The target is ArdA from Eubacteriales, an antirestriction protein of a family known for mimicking DNA.

Target sequence: MDAESNDYRITEMELPFAEEVDEDTTVDRLNDFYYTYESLPADLKEDYGELMCHFTSLEELHQHRHDIIHYSWCKNMADVAKHLLDNDPAFAELDERLARYFDFEAYGQYLDDNGKFIETEHGIYELP

Starting nanobody: EVQLVESGGGLVQAGGSLRLSCVASGITIEGHSLAWYRQPPGNERDWVATIEGDDTDYADSVKGRFTVSRDNAKNTLYLQMNSLEPEDTATYYCWDRNIPIWGQGTLVTVSS

Computed backbone of the complex, before any changes:
């Protein structure tokens, strides 16, 4: 068993969860935080800072990682509304003339009022 | 038009195996976070498995029995289901979290 300094390394000192780390944090605890962070989907890691404003801990974010929806090409809620309706069979059955004048901005506002949506530079996330 | 189309569902006896496929068209799935979900009759849709790059993750209820994989050349996501139990009976959906878009589902029925 080799527990010498060569096996003990913190190779990434710039950690996204640095606020939870102090001098009393053990190597095992630091590894647990890092492992949990690394198990997040790549897009959630990239937007970690914005997402953590809406969760109480890394563990809570991790628990919900599969419940978070990422509209990666949507810039605003009207884009989200259009995407969702384009994929809704009931909307697809709507007369094209009526669908053509549909107010996606208004529907997007309705979605935003009735859900949890976060705008980031990498698109829009829908939180559980 | 962007579509995900699931196939491979059917009736199987407990202990049996099935392989589900999800073929994507209109998009390239390489680099995306892809998942399988299932909806048991009369219940909510539950997460089953996710694959992103080489990383895979599974719901506790299917670990060791199910394997998610993909073939980027065929633009296809797979779910290999082994040691099937009656509780695995559900409609299975393919999900691309980065679009996002659902497939239409494929029904799996596991009889005892």
């Amino acid at each position: 068993m080799d527990a010498e300094s060569n096996d003990y390394r913190i190779t990434e000192m710039e950690l996204p969860f640095a606020e939870e780390v102090d001098e009393d944090t053990t190597v095992d605890r630091l590894n647990d935080f890092y492992y949990t962070y690394e198990s997040l989907p790549a897009d959630l890691k990239e937007d970690y800072g914005e997402l953590m404003c809406h969760f109480t801990s890394l563990e809570e974010l991790h628990q919900h990682r599969h419940d978070i929806i990422h509209y990666s090409w949507c810039k605003n809620m009207a884009d989200v509304a259009k995407h969702l309706l384009d994929n809704d069979p009931a909307f697809a059955e709507l007369d094209e003339r009526l669908a053509r004048y549909f107010d996606f901005e208004a529907y997007g506002q309705y979605l935003d009022d009735n859900g949890k949506f976060i705008e980031t530079e990498h698109g829009i996330y829908e939180l559980p | 038009e962007v579509q995900l189309v699931e196939s491979g569902g059917g009736l199987v006896q407990a202990g049996g195996s099935l392989r589900l496929s999800c073929v994507a068209s209109g998009i390239t799935i390489e680099g995306h976070s892809l998942a399988w979900y299932r909806q048991p009759p009369g219940n909510e849709r539950d997460w089953v498995a996710t694959i992103e790059g080489d990383d895979t993750d599974y719901a506790d209820s299917v670990k060791g029995r199910f394997t998610v994989s993909r073939d980027n050349a065929k633009n296809t996501l797979y779910l290999q289901m082994n040691s099937l139990e009656p509780e695995d009976t559900a409609t299975y959906y393919c999900w691309d979290r980065n679009i996002p878009i659902w497939g239409q589902g494929t029904l799996v029925t596991v009889s005892s």

The site on ArdA comprises S39, D43, L44, R65, H66, H83 and N87 in helices, I69, H70 and Y71 in a strand, and P41, S72 and W73 in loops. Numbering runs sequentially along each chain, with no antibody scheme. All structures and outcomes here are computed predictions, and none comes from an experiment.

The starting nanobody has no reliable placement on ArdA, so its contacts are unknown. What happens with D57L/N98S, which removes a charge from the binding loop CDR2 and shortens a polar side chain in CDR3?

Result: The mutant scores below the start. Its placement is also uncertain, so contacts offer no explanation.

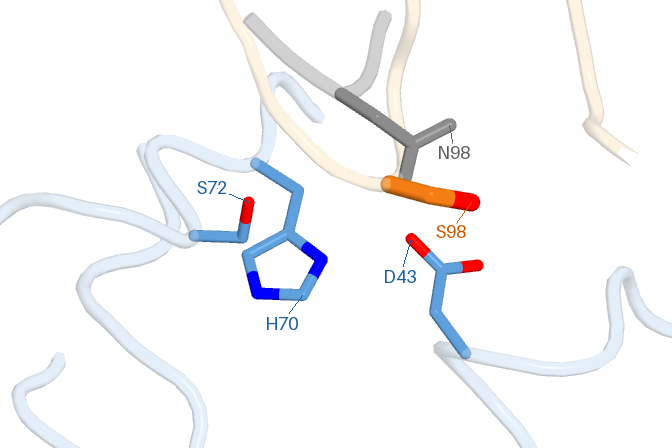
N98S near target D43, H70 and S72, with the old side chain gray, the new one orange and target residues blue. In every panel, a dashed line is a polar contact in that particular model; the discussion ignores those that don't recur across predictions.

What about R97S/N98Y, which takes a positive charge out of CDR3 and puts an aromatic ring next door?

Result: This too scores below the start, with no dependable model of the complex.

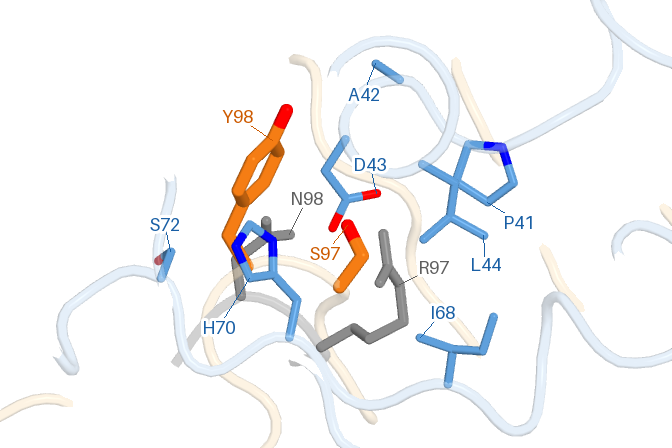
R97S/N98Y with target residues including P41, D43 and H70.

Tyrosines are common in antibody interfaces. How does CDR3 fare with two new ones, I99Y/P100Y?

Result: The pair scores below the start, and where the nanobody sits remains unclear.

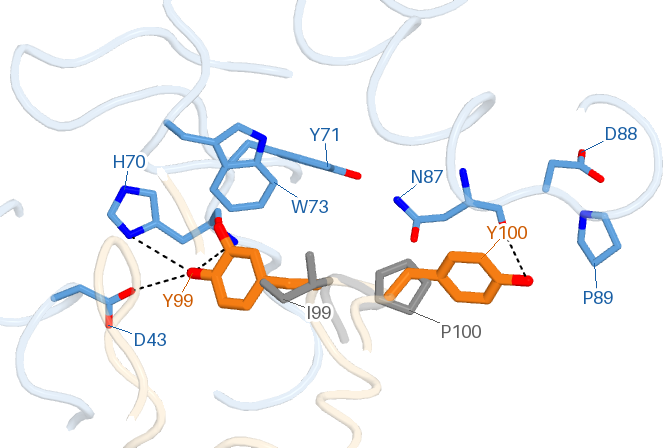
I99Y/P100Y near target Y71, W73 and N87, with the old binder laid onto the new pose.

Does it matter if I101V trims a single carbon from CDR3?

Result: It scores below the start. Isoleucine seems preferred, though there are no trustworthy contacts to say why.

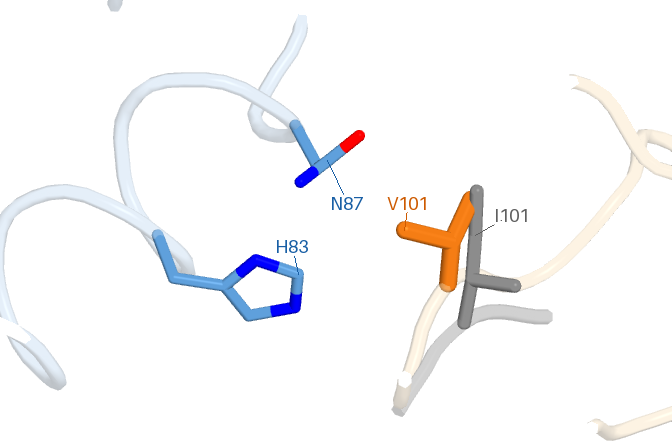
I101V beside target H83 and N87.

Suppose the CDR2 aspartate becomes aromatic while the CDR3 asparagine shrinks. Where does D57Y/N98S land?

Result: Still without a convincing placement, it scores below the start, which remains the best design so far.

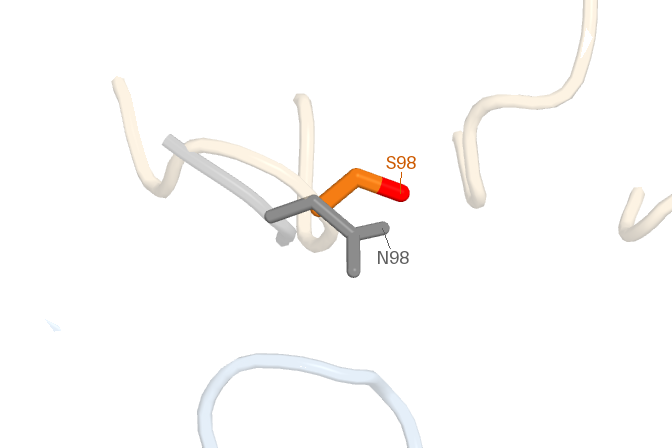
N98S with the old binder laid onto the new pose and no target residue near enough to draw.

And D57H/P100V, with histidine in CDR2 and valine replacing the CDR3 proline?

Result: This mutant scores far above the start, and both changes are carried forward. Binder V100 nestles against target I69, Y71 and W73 and makes a backbone hydrogen bond to target H83, while binder H57 has no lasting contact. Valine suits this hydrophobic patch and has the backbone NH that proline lacks. That makes P100V the likelier cause, though neither change is tested alone.

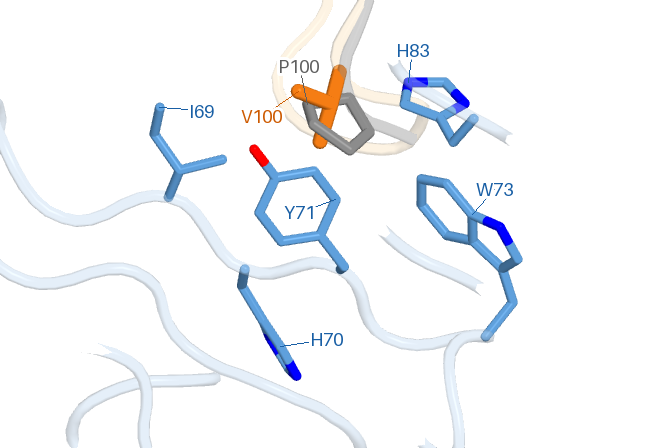
P100V among target I69, H70, Y71, W73 and H83.

Binder I101 now rests against target H83 and N87. What does a long, charged side chain do there, in I101R?

Result: It scores below the best design so far. The arginine touches target N87 and hydrogen bonds to it but loses H83, suggesting that the new bond does not repay the lost packing.

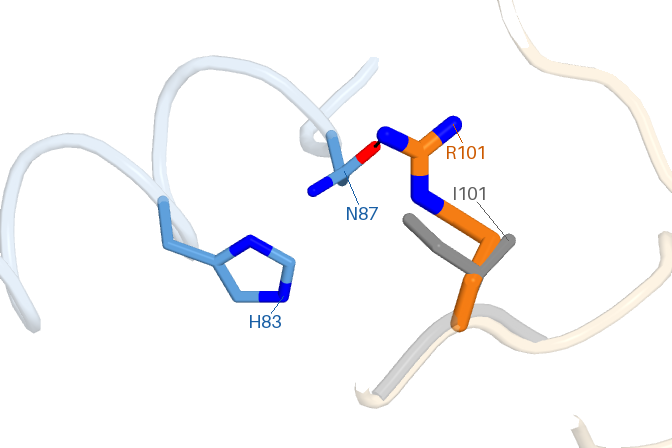
I101R beside target H83 and N87.

Binder H32, in CDR1, has no persistent contact, and N98 only grazes target S72 and W73. What follows from H32N/N98T?

Result: The mutant scores about level with the best design so far and is not kept. N32 also lacks a steady partner, and T98 grazes the same residues.

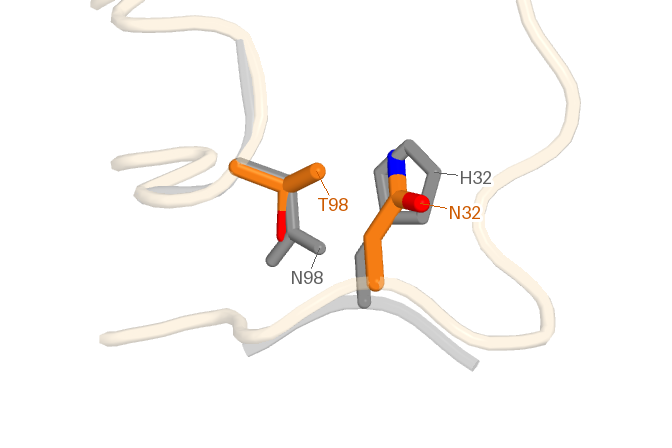
H32N/N98T, with no target residue within drawing range.

Now pair that change at 98 with an aspartate at binder T28, another CDR1 residue without a regular partner. How does T28D/N98T compare?

Result: It scores above the best design so far, and both changes stay. D28 makes no stable contact and T98 still skims target S72 and W73, but binder W95 now leans on target I69. The effect may be indirect, since contacts at the changed positions do not explain it.

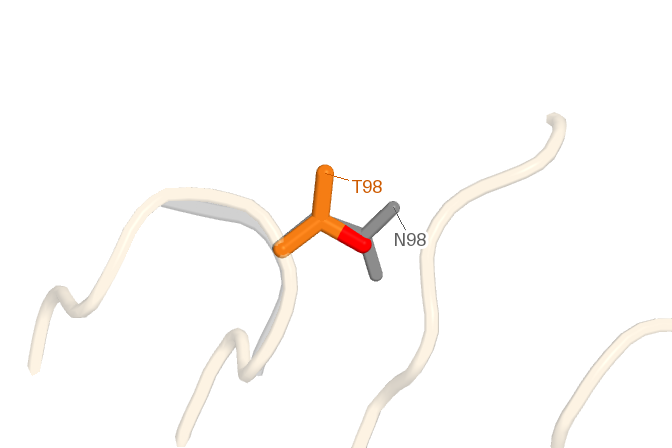
N98T, with no target residue close enough to show.

Binder T50, in CDR2, lightly brushes target H66. What if T50V swaps its hydroxyl for a methyl group?

Result: Valine scores below threonine. The faint contact with H66 persists, leaving the cause unclear.

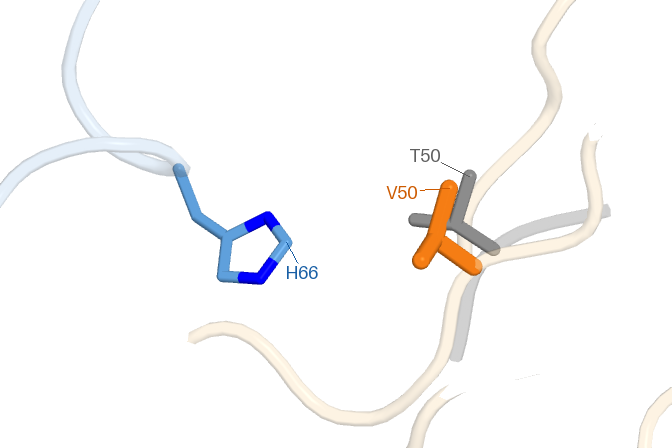
T50V near target H66.

Binder R97 lies against target P41 and forms a salt bridge with D43, while binder I99 makes a backbone hydrogen bond to target H83. What comes of R97E/I99T?

Result: The mutant scores far below the best design so far and can no longer be placed reliably. Glutamate plausibly repels target D43, although the smaller, more polar residue at 99 may share the blame.

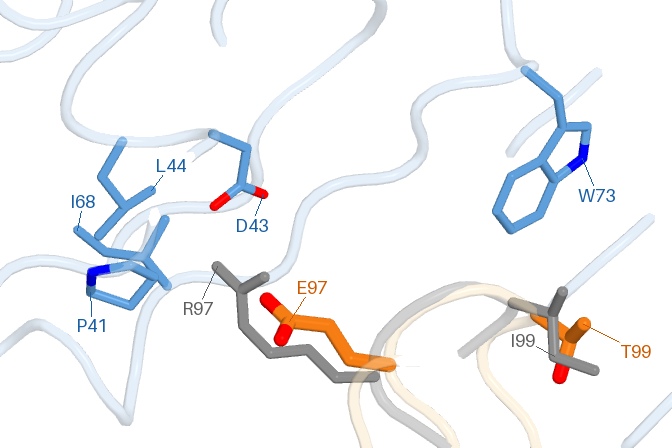
R97E/I99T near target P41, D43 and W73, with the mutant laid onto the earlier design's pose.

Binder E52, in CDR2, just reaches target A42, and I101 sits against target H83 and N87. How does E52L/I101V do?

Result: It scores below the best design so far. L52 holds no contact, and V101 hardly reaches H83 and N87. Looser packing is a reasonable inference, particularly as I101V alone also sets back the starting design.

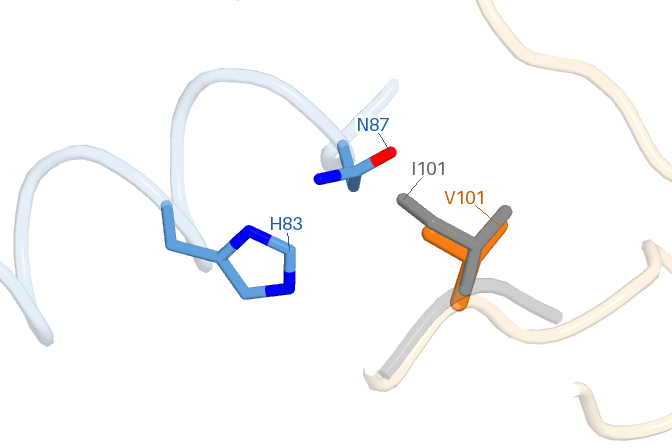
I101V with target H83 and N87.

Binder H57 has no consistent partner on ArdA. What happens when H57E puts a negative charge at this CDR2 position?

Result: The mutant scores above the best design so far and takes its place. E57 forms a salt bridge with target R65, the likely source of the gain from this single change. Even an acidic protein like ArdA can offer a local positive charge.

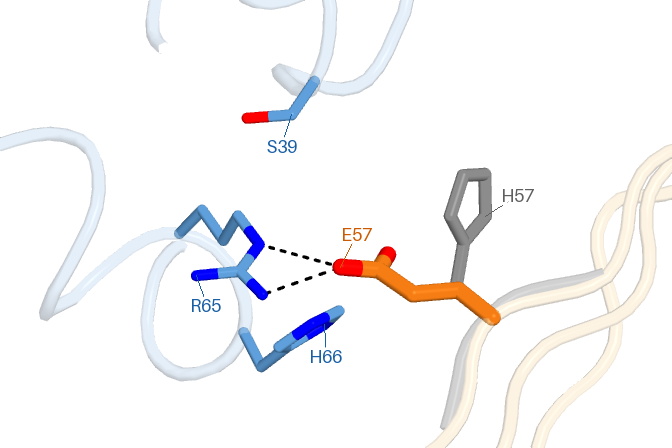
H57E with target S39, R65 and H66.

With binder E57 paired to target R65, W95 in CDR3 no longer keeps a steady contact. Where does E57H/W95L come out?

Result: It scores about the same, so E57 and W95 are retained. The nanobody shifts, with L95 meeting target I69 and H57 touching and hydrogen bonding to target H66. In the binder's framework, W47 takes over from Y37 in bonding to the backbone of target H66, while Y37 lies against target D67 and bonds to it. Binder R97 loses target P41 and D43. The new contacts apparently offset the lost salt bridges.

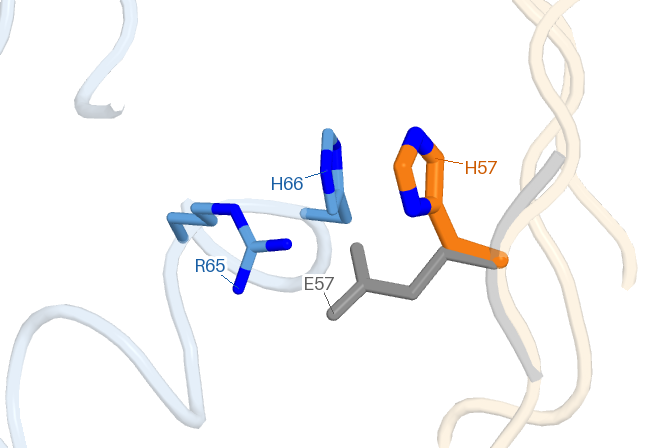
E57H near target R65 and H66, with the old binder laid onto the new pose.

In the best design so far, R97 engages target P41 and D43, and I101 meets target H83 and N87. What do aromatic rings do at both positions, in R97Y/I101F?

Result: The score falls far below that design's. Y97 hydrogen bonds to target H66 in place of arginine's contacts, and F101 keeps only target N87. Losing the salt bridge, the H83 contact or both could account for the drop.

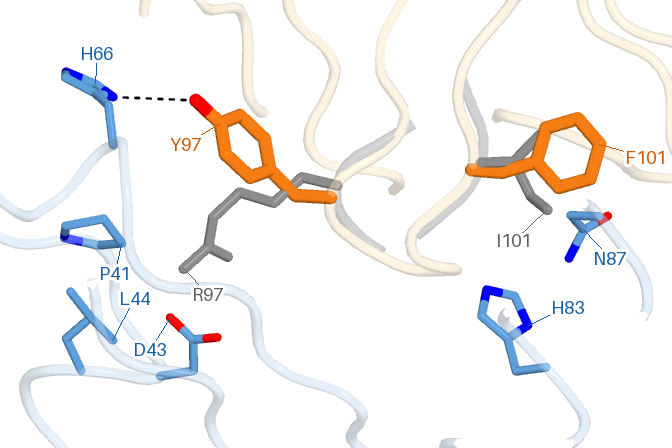
R97Y/I101F with target residues including D43, H66, H83 and N87.

What about smaller side chains, R97N/T98A, where the arginine meets target P41 and D43 and the threonine skims target S72 and W73?

Result: This mutant scores far below the best design so far. N97 has no enduring contact, and A98 only brushes target W73. Since T98 touches so little, losing arginine is the likelier cause, though the pair does not isolate it.

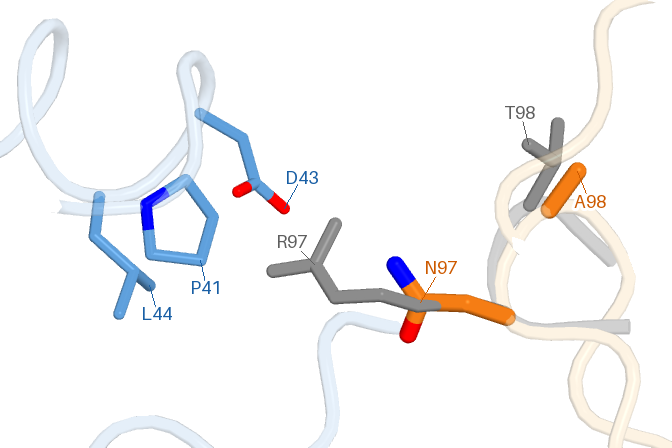
R97N/T98A near target P41, D43 and L44.

The best design overall carries T28D/D57E/N98T/P100V. It scores far above the start, and its interface is predicted with confidence.

Final sequence: EVQLVESGGGLVQAGGSLRLSCVASGIDIEGHSLAWYRQPPGNERDWVATIEGDDTEYADSVKGRFTVSRDNAKNTLYLQMNSLEPEDTATYYCWDRTIVIWGQGTLVTVSS

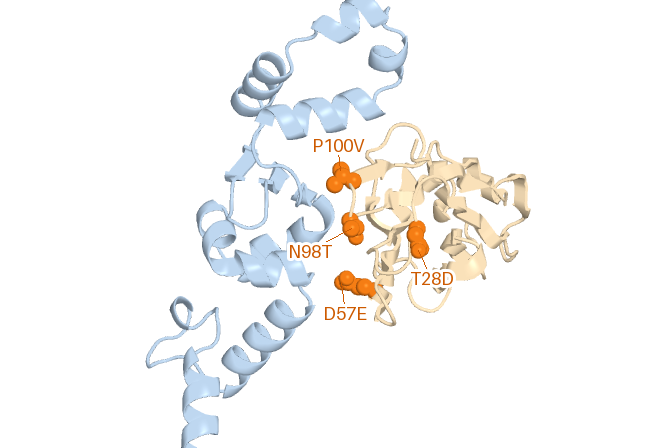
The whole final complex, with the target pale blue, the binder pale orange and side chains that differ from the start as orange spheres.

So what does ArdA want from a binder? The predictions favor an interface carried by CDR3. At binder position 100 they favor a compact hydrophobic valine against target I69, Y71, W73 and H83, with backbone hydrogen bonds from positions 99 and 100 to H83. At 101 they favor isoleucine, which spans target H83 and N87. Matched charges complete the pattern, binder R97 with target D43 and binder E57 with target R65. Framework Y37 and W47 hold target H66, though no mutant tests them.

For predicted binding, avoid valine or arginine at binder position 101 and valine at 50. Be wary of proline at 100, phenylalanine at 101 and especially of replacing R97: every mutant lacking that arginine scores below its parent, although each also carries a second change.